Q: The target is a YgiT-type zinc finger protein from the Terrabacteria group: MLLRHICEVCGKEEILTSDQAFNQGWDYPPKMGFQIVSPRTCGSCGISGTLWWAMTMEGKQIADLSQQQRETLHRILNEPDSIAVPN

The starting binder is an antibody Fv, numbered sequentially along each chain: VH: QVQLVQSGAEVKKPGASVKVSCKASGYGVLAYYIHWVRQAPGQGLEWMGRILMFLGRAKYAPRLQDRVTMTRDTSTSTVYMELSSLRSEDTAVYYCAREDQTSDGRLTGLAYWGQGTTVTVSS VL: DVVMTQSPLSLPVTLGQPASISCKSSQSFLDNLGDYNLNWFQQRPGQSPRRLIYKVSDRDSGVPDRFSGSGSGTDFTLKISRVEAEDVGVYYCMQMHEGLYTFGQGTRLEIK

What is the site like?

A: It is mostly target loops, including acidic Asp27 and the stretch from Gly43 to Gly49, along with Lys12 on a strand and the helical residues Trp52, Trp53 and Met57. All structures and binding outcomes here are computed, not measured. Each design is built on the best so far, called the baseline.

Q: Heavy-chain Val29, in CDR-H1, has no lasting target contact. How does Val29Phe stack up against the starting baseline?

A: Roughly level in predicted binding, so valine stays. Phenylalanine finds no steady partner either, which probably explains the indifference.

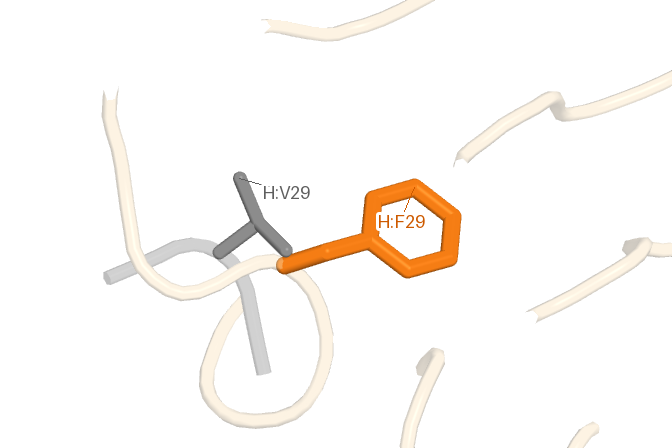
Heavy-chain Val29Phe has its old side chain in gray and its new one in orange, with no target residue (blue in these close-ups) near enough to draw. These views use one predicted model apiece and draw its polar contacts as dashes; the description keeps to bonds found in a majority of the models.

Q: Heavy-chain Arg50 hydrogen-bonds to the target backbone at Gly25 and Gly43, while heavy-chain Arg57 rests against target Asp27 in a salt bridge. Would Arg50Thr/Arg57Val make a poorer binder?

A: Yes, a far poorer one is predicted, and both arginines stay. The variant cannot be placed reliably on the target. Short, neutral side chains presumably lack the reach and charge for those bonds, though neither replacement can be blamed alone.

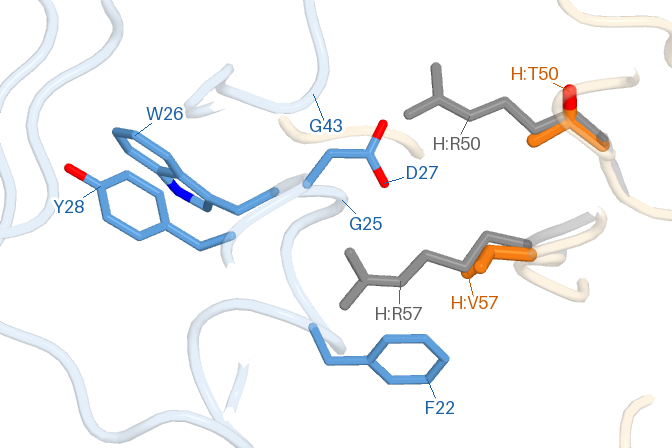
Heavy-chain Arg50Thr/Arg57Val is overlaid on the earlier design's pose, near target Gly25, Asp27 and Gly43.

Q: Heavy-chain Leu52, in CDR-H2, lies against target Ile47. Does Leu52Asn outperform the baseline?

A: Yes, it is predicted to, and it becomes the baseline. Asparagine hydrogen-bonds to target Asp27, although heavy-chain Leu107 loses contact with target Gly46. An amide that can donate to the carboxylate seems more useful here than a hydrophobic contact.

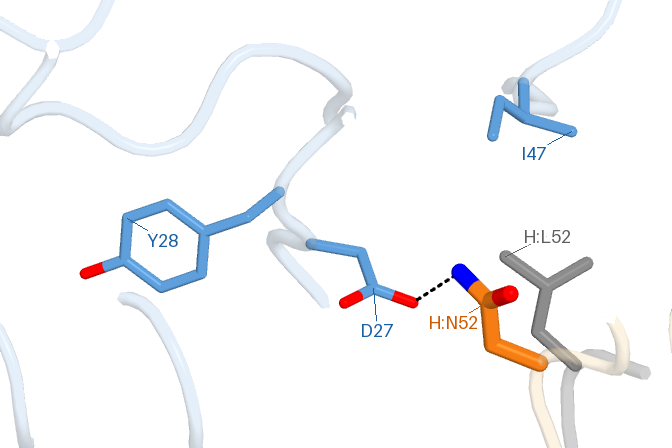
Heavy-chain Leu52Asn is shown with target Asp27, Tyr28 and Ile47.

Q: Heavy-chain Gly105, in CDR-H3, bonds backbone to backbone with target Gly46. How does Gly105Ala compare with the baseline?

A: It falls behind in predicted binding and is dropped. Alanine keeps the hydrogen bond and adds contact with target Val9 and Ser48, so the contacts don't explain the loss. Perhaps the loop needs glycine's backbone freedom.

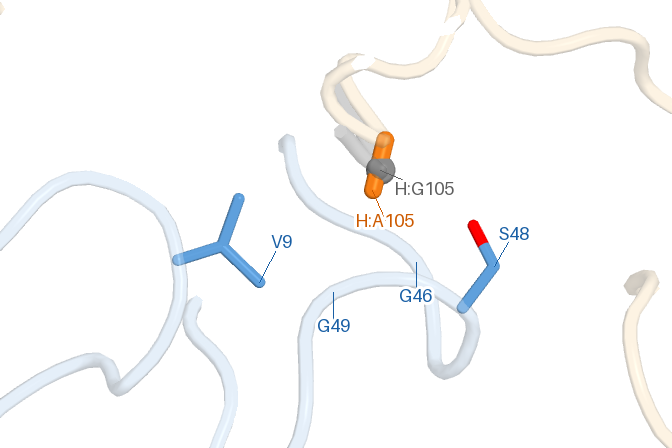
Heavy-chain Gly105Ala is shown with target Val9, Gly46, Ser48 and Gly49.

Q: Suppose heavy-chain Gly105Leu, at that same backbone contact, comes with light-chain Tyr101Phe, where the tyrosine grazes target Gly43. Is this a poorer binder?

A: Yes, much poorer as modelled, so neither is kept. No dependable bound arrangement emerges. Leucine may disturb the loop, but its effect cannot be separated from losing the tyrosine hydroxyl.

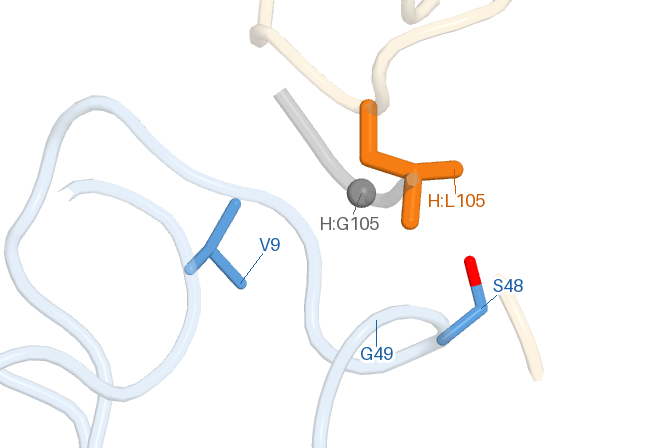
Heavy-chain Gly105Leu is shown with target Val9, Ser48 and Gly49.

Q: Heavy-chain Gly28 has no steady contact, and heavy-chain Leu55 only brushes target Asp27 and Pro29. Does Gly28Asn/Leu55Tyr outperform the baseline?

A: Yes, it outperforms in the predictions, and both replacements enter the baseline. The tyrosine lies along target Asp27, Tyr28 and Pro29 and hydrogen-bonds to the backbone of target Pro39. Heavy-chain Asn52 also settles against target Asp27, while the new Asn28 just skims target Trp53 and Met57. A ring covering the loop, with a hydroxyl to anchor it, is a plausible reason, but the pair shares the credit.

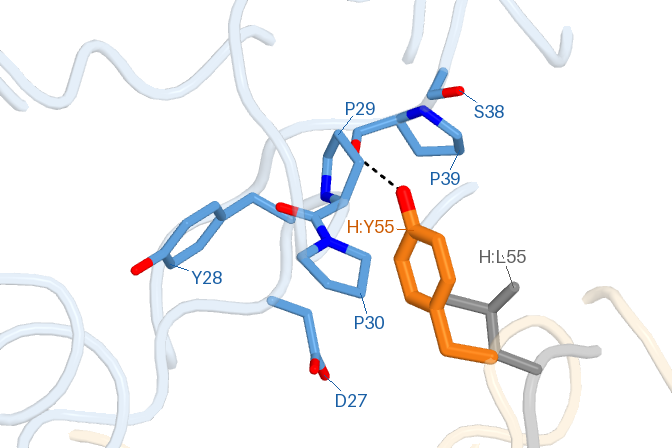
Heavy-chain Leu55Tyr is shown with target Asp27, Tyr28, Pro29 and Pro39.

Q: Heavy-chain Tyr32 makes no stable contact, and light-chain Asn32 leans on target Lys12. Where does heavy-chain Tyr32His/light-chain Asn32His stand?

A: About level with the baseline in computed binding, so it is not adopted. The heavy-chain histidine remains unengaged, and the light-chain one touches target Cys10 as well as Lys12. That extra contact apparently adds little.

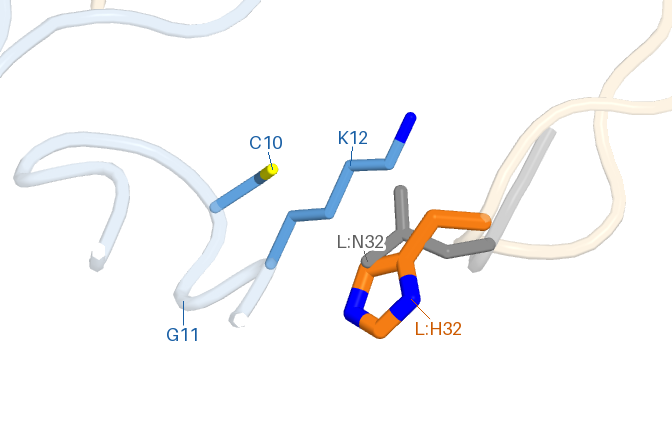
Light-chain Asn32His is shown with target Cys10, Gly11 and Lys12.

Q: Suppose heavy-chain Gly105, the backbone partner of target Gly46, takes an aromatic ring. Would Gly105Tyr bind more poorly?

A: Yes, that is the prediction, and glycine stays. Tyrosine preserves the backbone bond and reaches target Val9, Ser48 and Gly49. Since small and large side chains both lose despite added contact, the cost may lie in loop geometry.

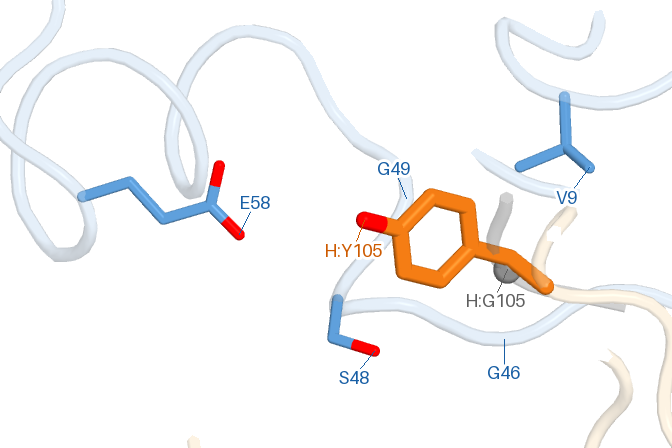
Heavy-chain Gly105Tyr is shown with target Val9, Gly46, Ser48 and Gly49.

Q: Heavy-chain Tyr55 covers target Asp27 through Pro29 and bonds to the target backbone at Pro39. Does Tyr55Gln outperform the baseline?

A: No, they are expected to perform alike, and tyrosine is retained. Glutamine hydrogen-bonds to the backbone of target Pro29 and touches target Pro30. Heavy-chain Phe54 trades target Trp52 for those prolines, and heavy-chain Arg57 gains a salt bridge to target Asp27. The ring thus seems dispensable when another polar side chain can reach the backbone.

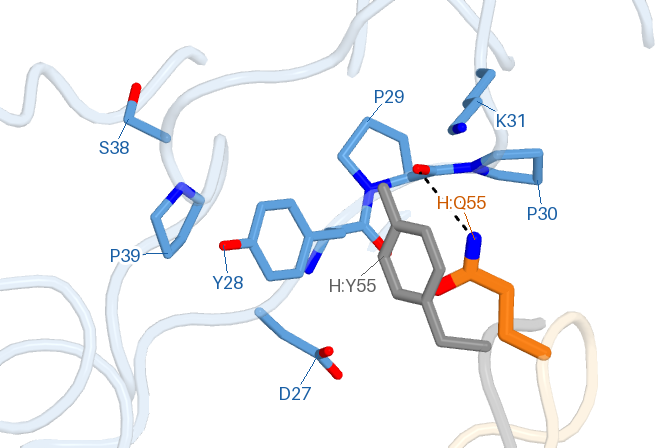
Heavy-chain Tyr55Gln is shown with target Asp27, Tyr28, Pro29, Pro30 and Pro39.

Q: Light-chain Gly99, in CDR-L3, lightly touches target Gln24, Gly25 and Gly43. How does Gly99Tyr stack up?

A: Behind the baseline in modelled binding, so it is set aside. Tyrosine rests on target Gln24, but heavy-chain Lys59 loses its hydrogen bond to the backbone of target Phe22. The bulk may shift the neighboring interface.

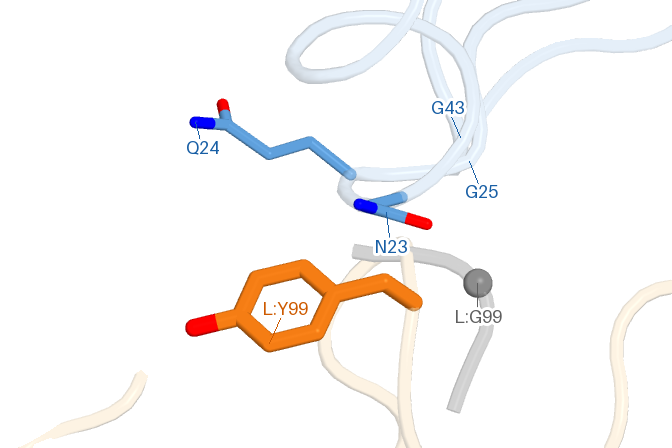
Light-chain Gly99Tyr is shown with target Asn23, Gln24, Gly25 and Gly43.

Q: Heavy-chain Arg106 skims target Val9, Ser44 and Cys45. Suppose it changes along with that glycine, as heavy-chain Arg106Ser/light-chain Gly99Ser. Does binding suffer?

A: Yes, it is predicted to weaken, and the baseline stands. The heavy-chain serine grazes target Ser44, and the light-chain serine bonds to the backbone of target Gly43. Heavy-chain Lys59 again loses its bond to target Phe22, and light-chain Glu98 leaves target Gln24. This suggests little room at light-chain position 99, though removing the arginine may also matter.

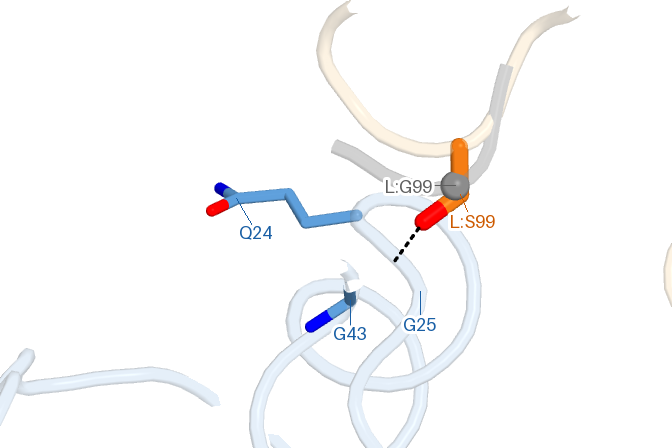
Light-chain Gly99Ser is shown with target Gln24, Gly25 and Gly43.

Q: Heavy-chain Gln101 touches and hydrogen-bonds to target Ser48, and light-chain Asn32 meets target Lys12. Does heavy-chain Gln101Tyr/light-chain Asn32Ser outperform the baseline?

A: No, its predicted binding is far worse, and it is discarded. Both new residues keep the same kinds of contact with the same partners, which leaves the drop unexplained and neither replacement singled out.

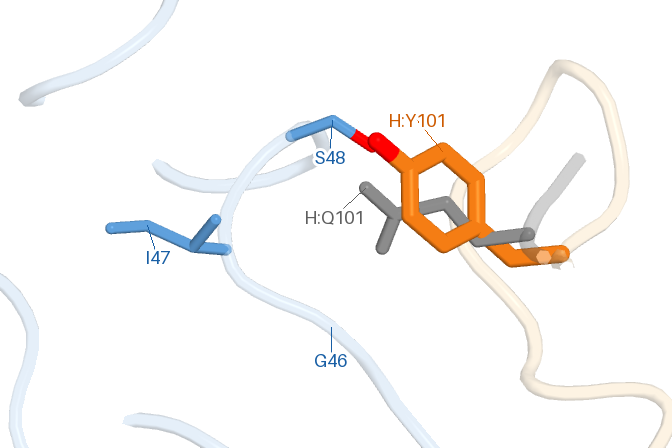
Heavy-chain Gln101Tyr is shown with target Gly46, Ile47 and Ser48.

Q: Heavy-chain Asn52 sits against target Asp27 and hydrogen-bonds to it. How does Asn52Ser compare?

A: It trails the baseline in the predictions, so asparagine stays. Serine holds no steady contact, and heavy-chain Lys59 loses its bond to target Phe22. Polarity alone seems insufficient, as serine is probably too short to reach the carboxylate.

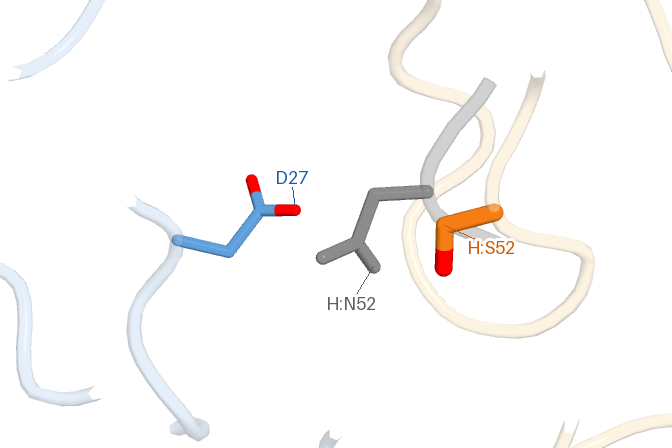
Heavy-chain Asn52Ser is shown with target Asp27.

Q: Heavy-chain Glu99 has no regular target partner. Heavy-chain Leu107 lies across target Ser44, Cys45 and Gly46, bonding backbone to backbone with that serine. Would Glu99Asp/Leu107Asn make a poorer binder?

A: Yes, a poorer one as computed, and neither is carried forward. Aspartate stays unengaged, while asparagine keeps the backbone bond but loses target Gly46. Reduced hydrophobic cover could be responsible, as could an indirect effect of the shorter acid on CDR-H3.

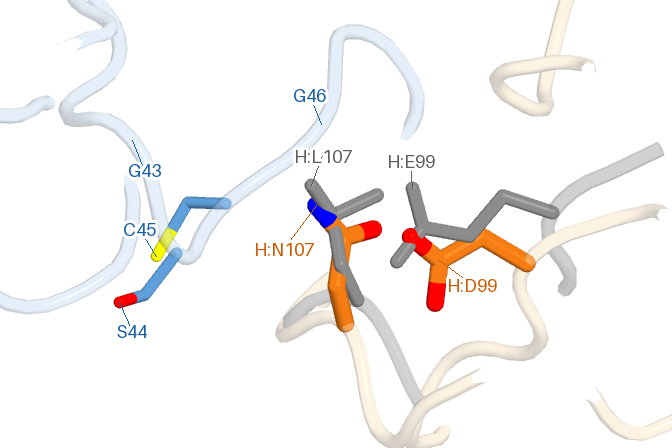
Heavy-chain Glu99Asp/Leu107Asn is shown with target Gly43, Ser44, Cys45 and Gly46.

Q: Heavy-chain Ala58 only just reaches target Phe22. Does Ala58Met outperform the baseline?

A: No, it is predicted to underperform, and alanine remains. Methionine's contact is similarly faint, while heavy-chain Arg57 gains a salt bridge to target Asp27 and contact with target Tyr28. These changes offer no clear reason for the loss.

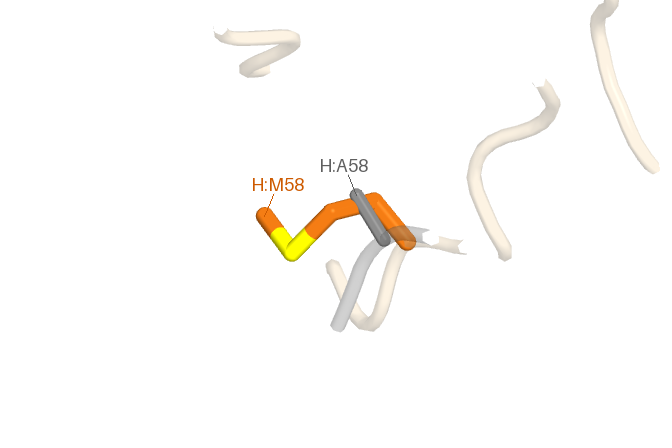
Heavy-chain Ala58Met is shown with no target residue close enough to draw.

Q: Which design is best overall?

A: The one carrying heavy-chain Gly28Asn/Leu52Asn/Leu55Tyr. It is predicted to bind far better than the start, with a confidently modelled interface.

Its sequence is: VH: QVQLVQSGAEVKKPGASVKVSCKASGYNVLAYYIHWVRQAPGQGLEWMGRINMFYGRAKYAPRLQDRVTMTRDTSTSTVYMELSSLRSEDTAVYYCAREDQTSDGRLTGLAYWGQGTTVTVSS VL: DVVMTQSPLSLPVTLGQPASISCKSSQSFLDNLGDYNLNWFQQRPGQSPRRLIYKVSDRDSGVPDRFSGSGSGTDFTLKISRVEAEDVGVYYCMQMHEGLYTFGQGTRLEIK

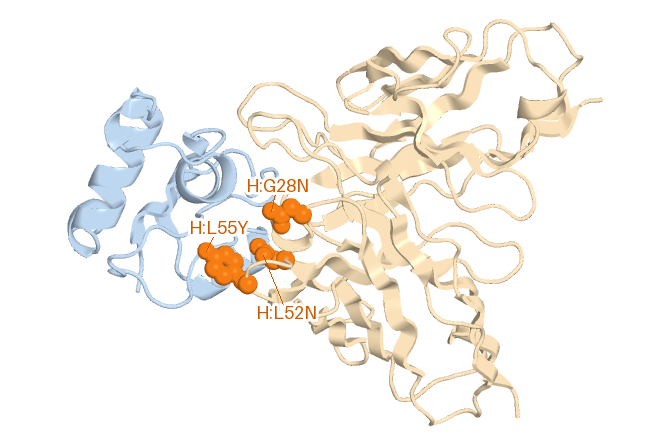
The whole final complex shows the target in pale blue and the binder in pale orange, with side chains that differ from the start as orange spheres.

Q: What does this target want from a binder?

A: Around target Asp27, the predictions favor side chains that reach its carboxylate or the nearby backbone. On the heavy chain, that means asparagine over leucine or serine at 52, tyrosine or glutamine at 55, and keeping the Arg50 and Arg57 pair. Heavy-chain Tyr33 and Lys59 add hydrogen bonds, heavy-chain Phe54 covers hydrophobic surface, and light-chain Glu98 pairs with target Lys12, though no design varies these.

Along target Ser44 to Ser48, they favor keeping heavy-chain Gln101 for its hydrogen bond, and Gly105 and Leu107 for backbone pairing and close fit, though the evidence for the glutamine and leucine comes from paired replacements. They disfavor methionine at heavy-chain 58 and adding side chains at heavy-chain Gly105 or light-chain Gly99, where even new contacts come with weaker predicted binding.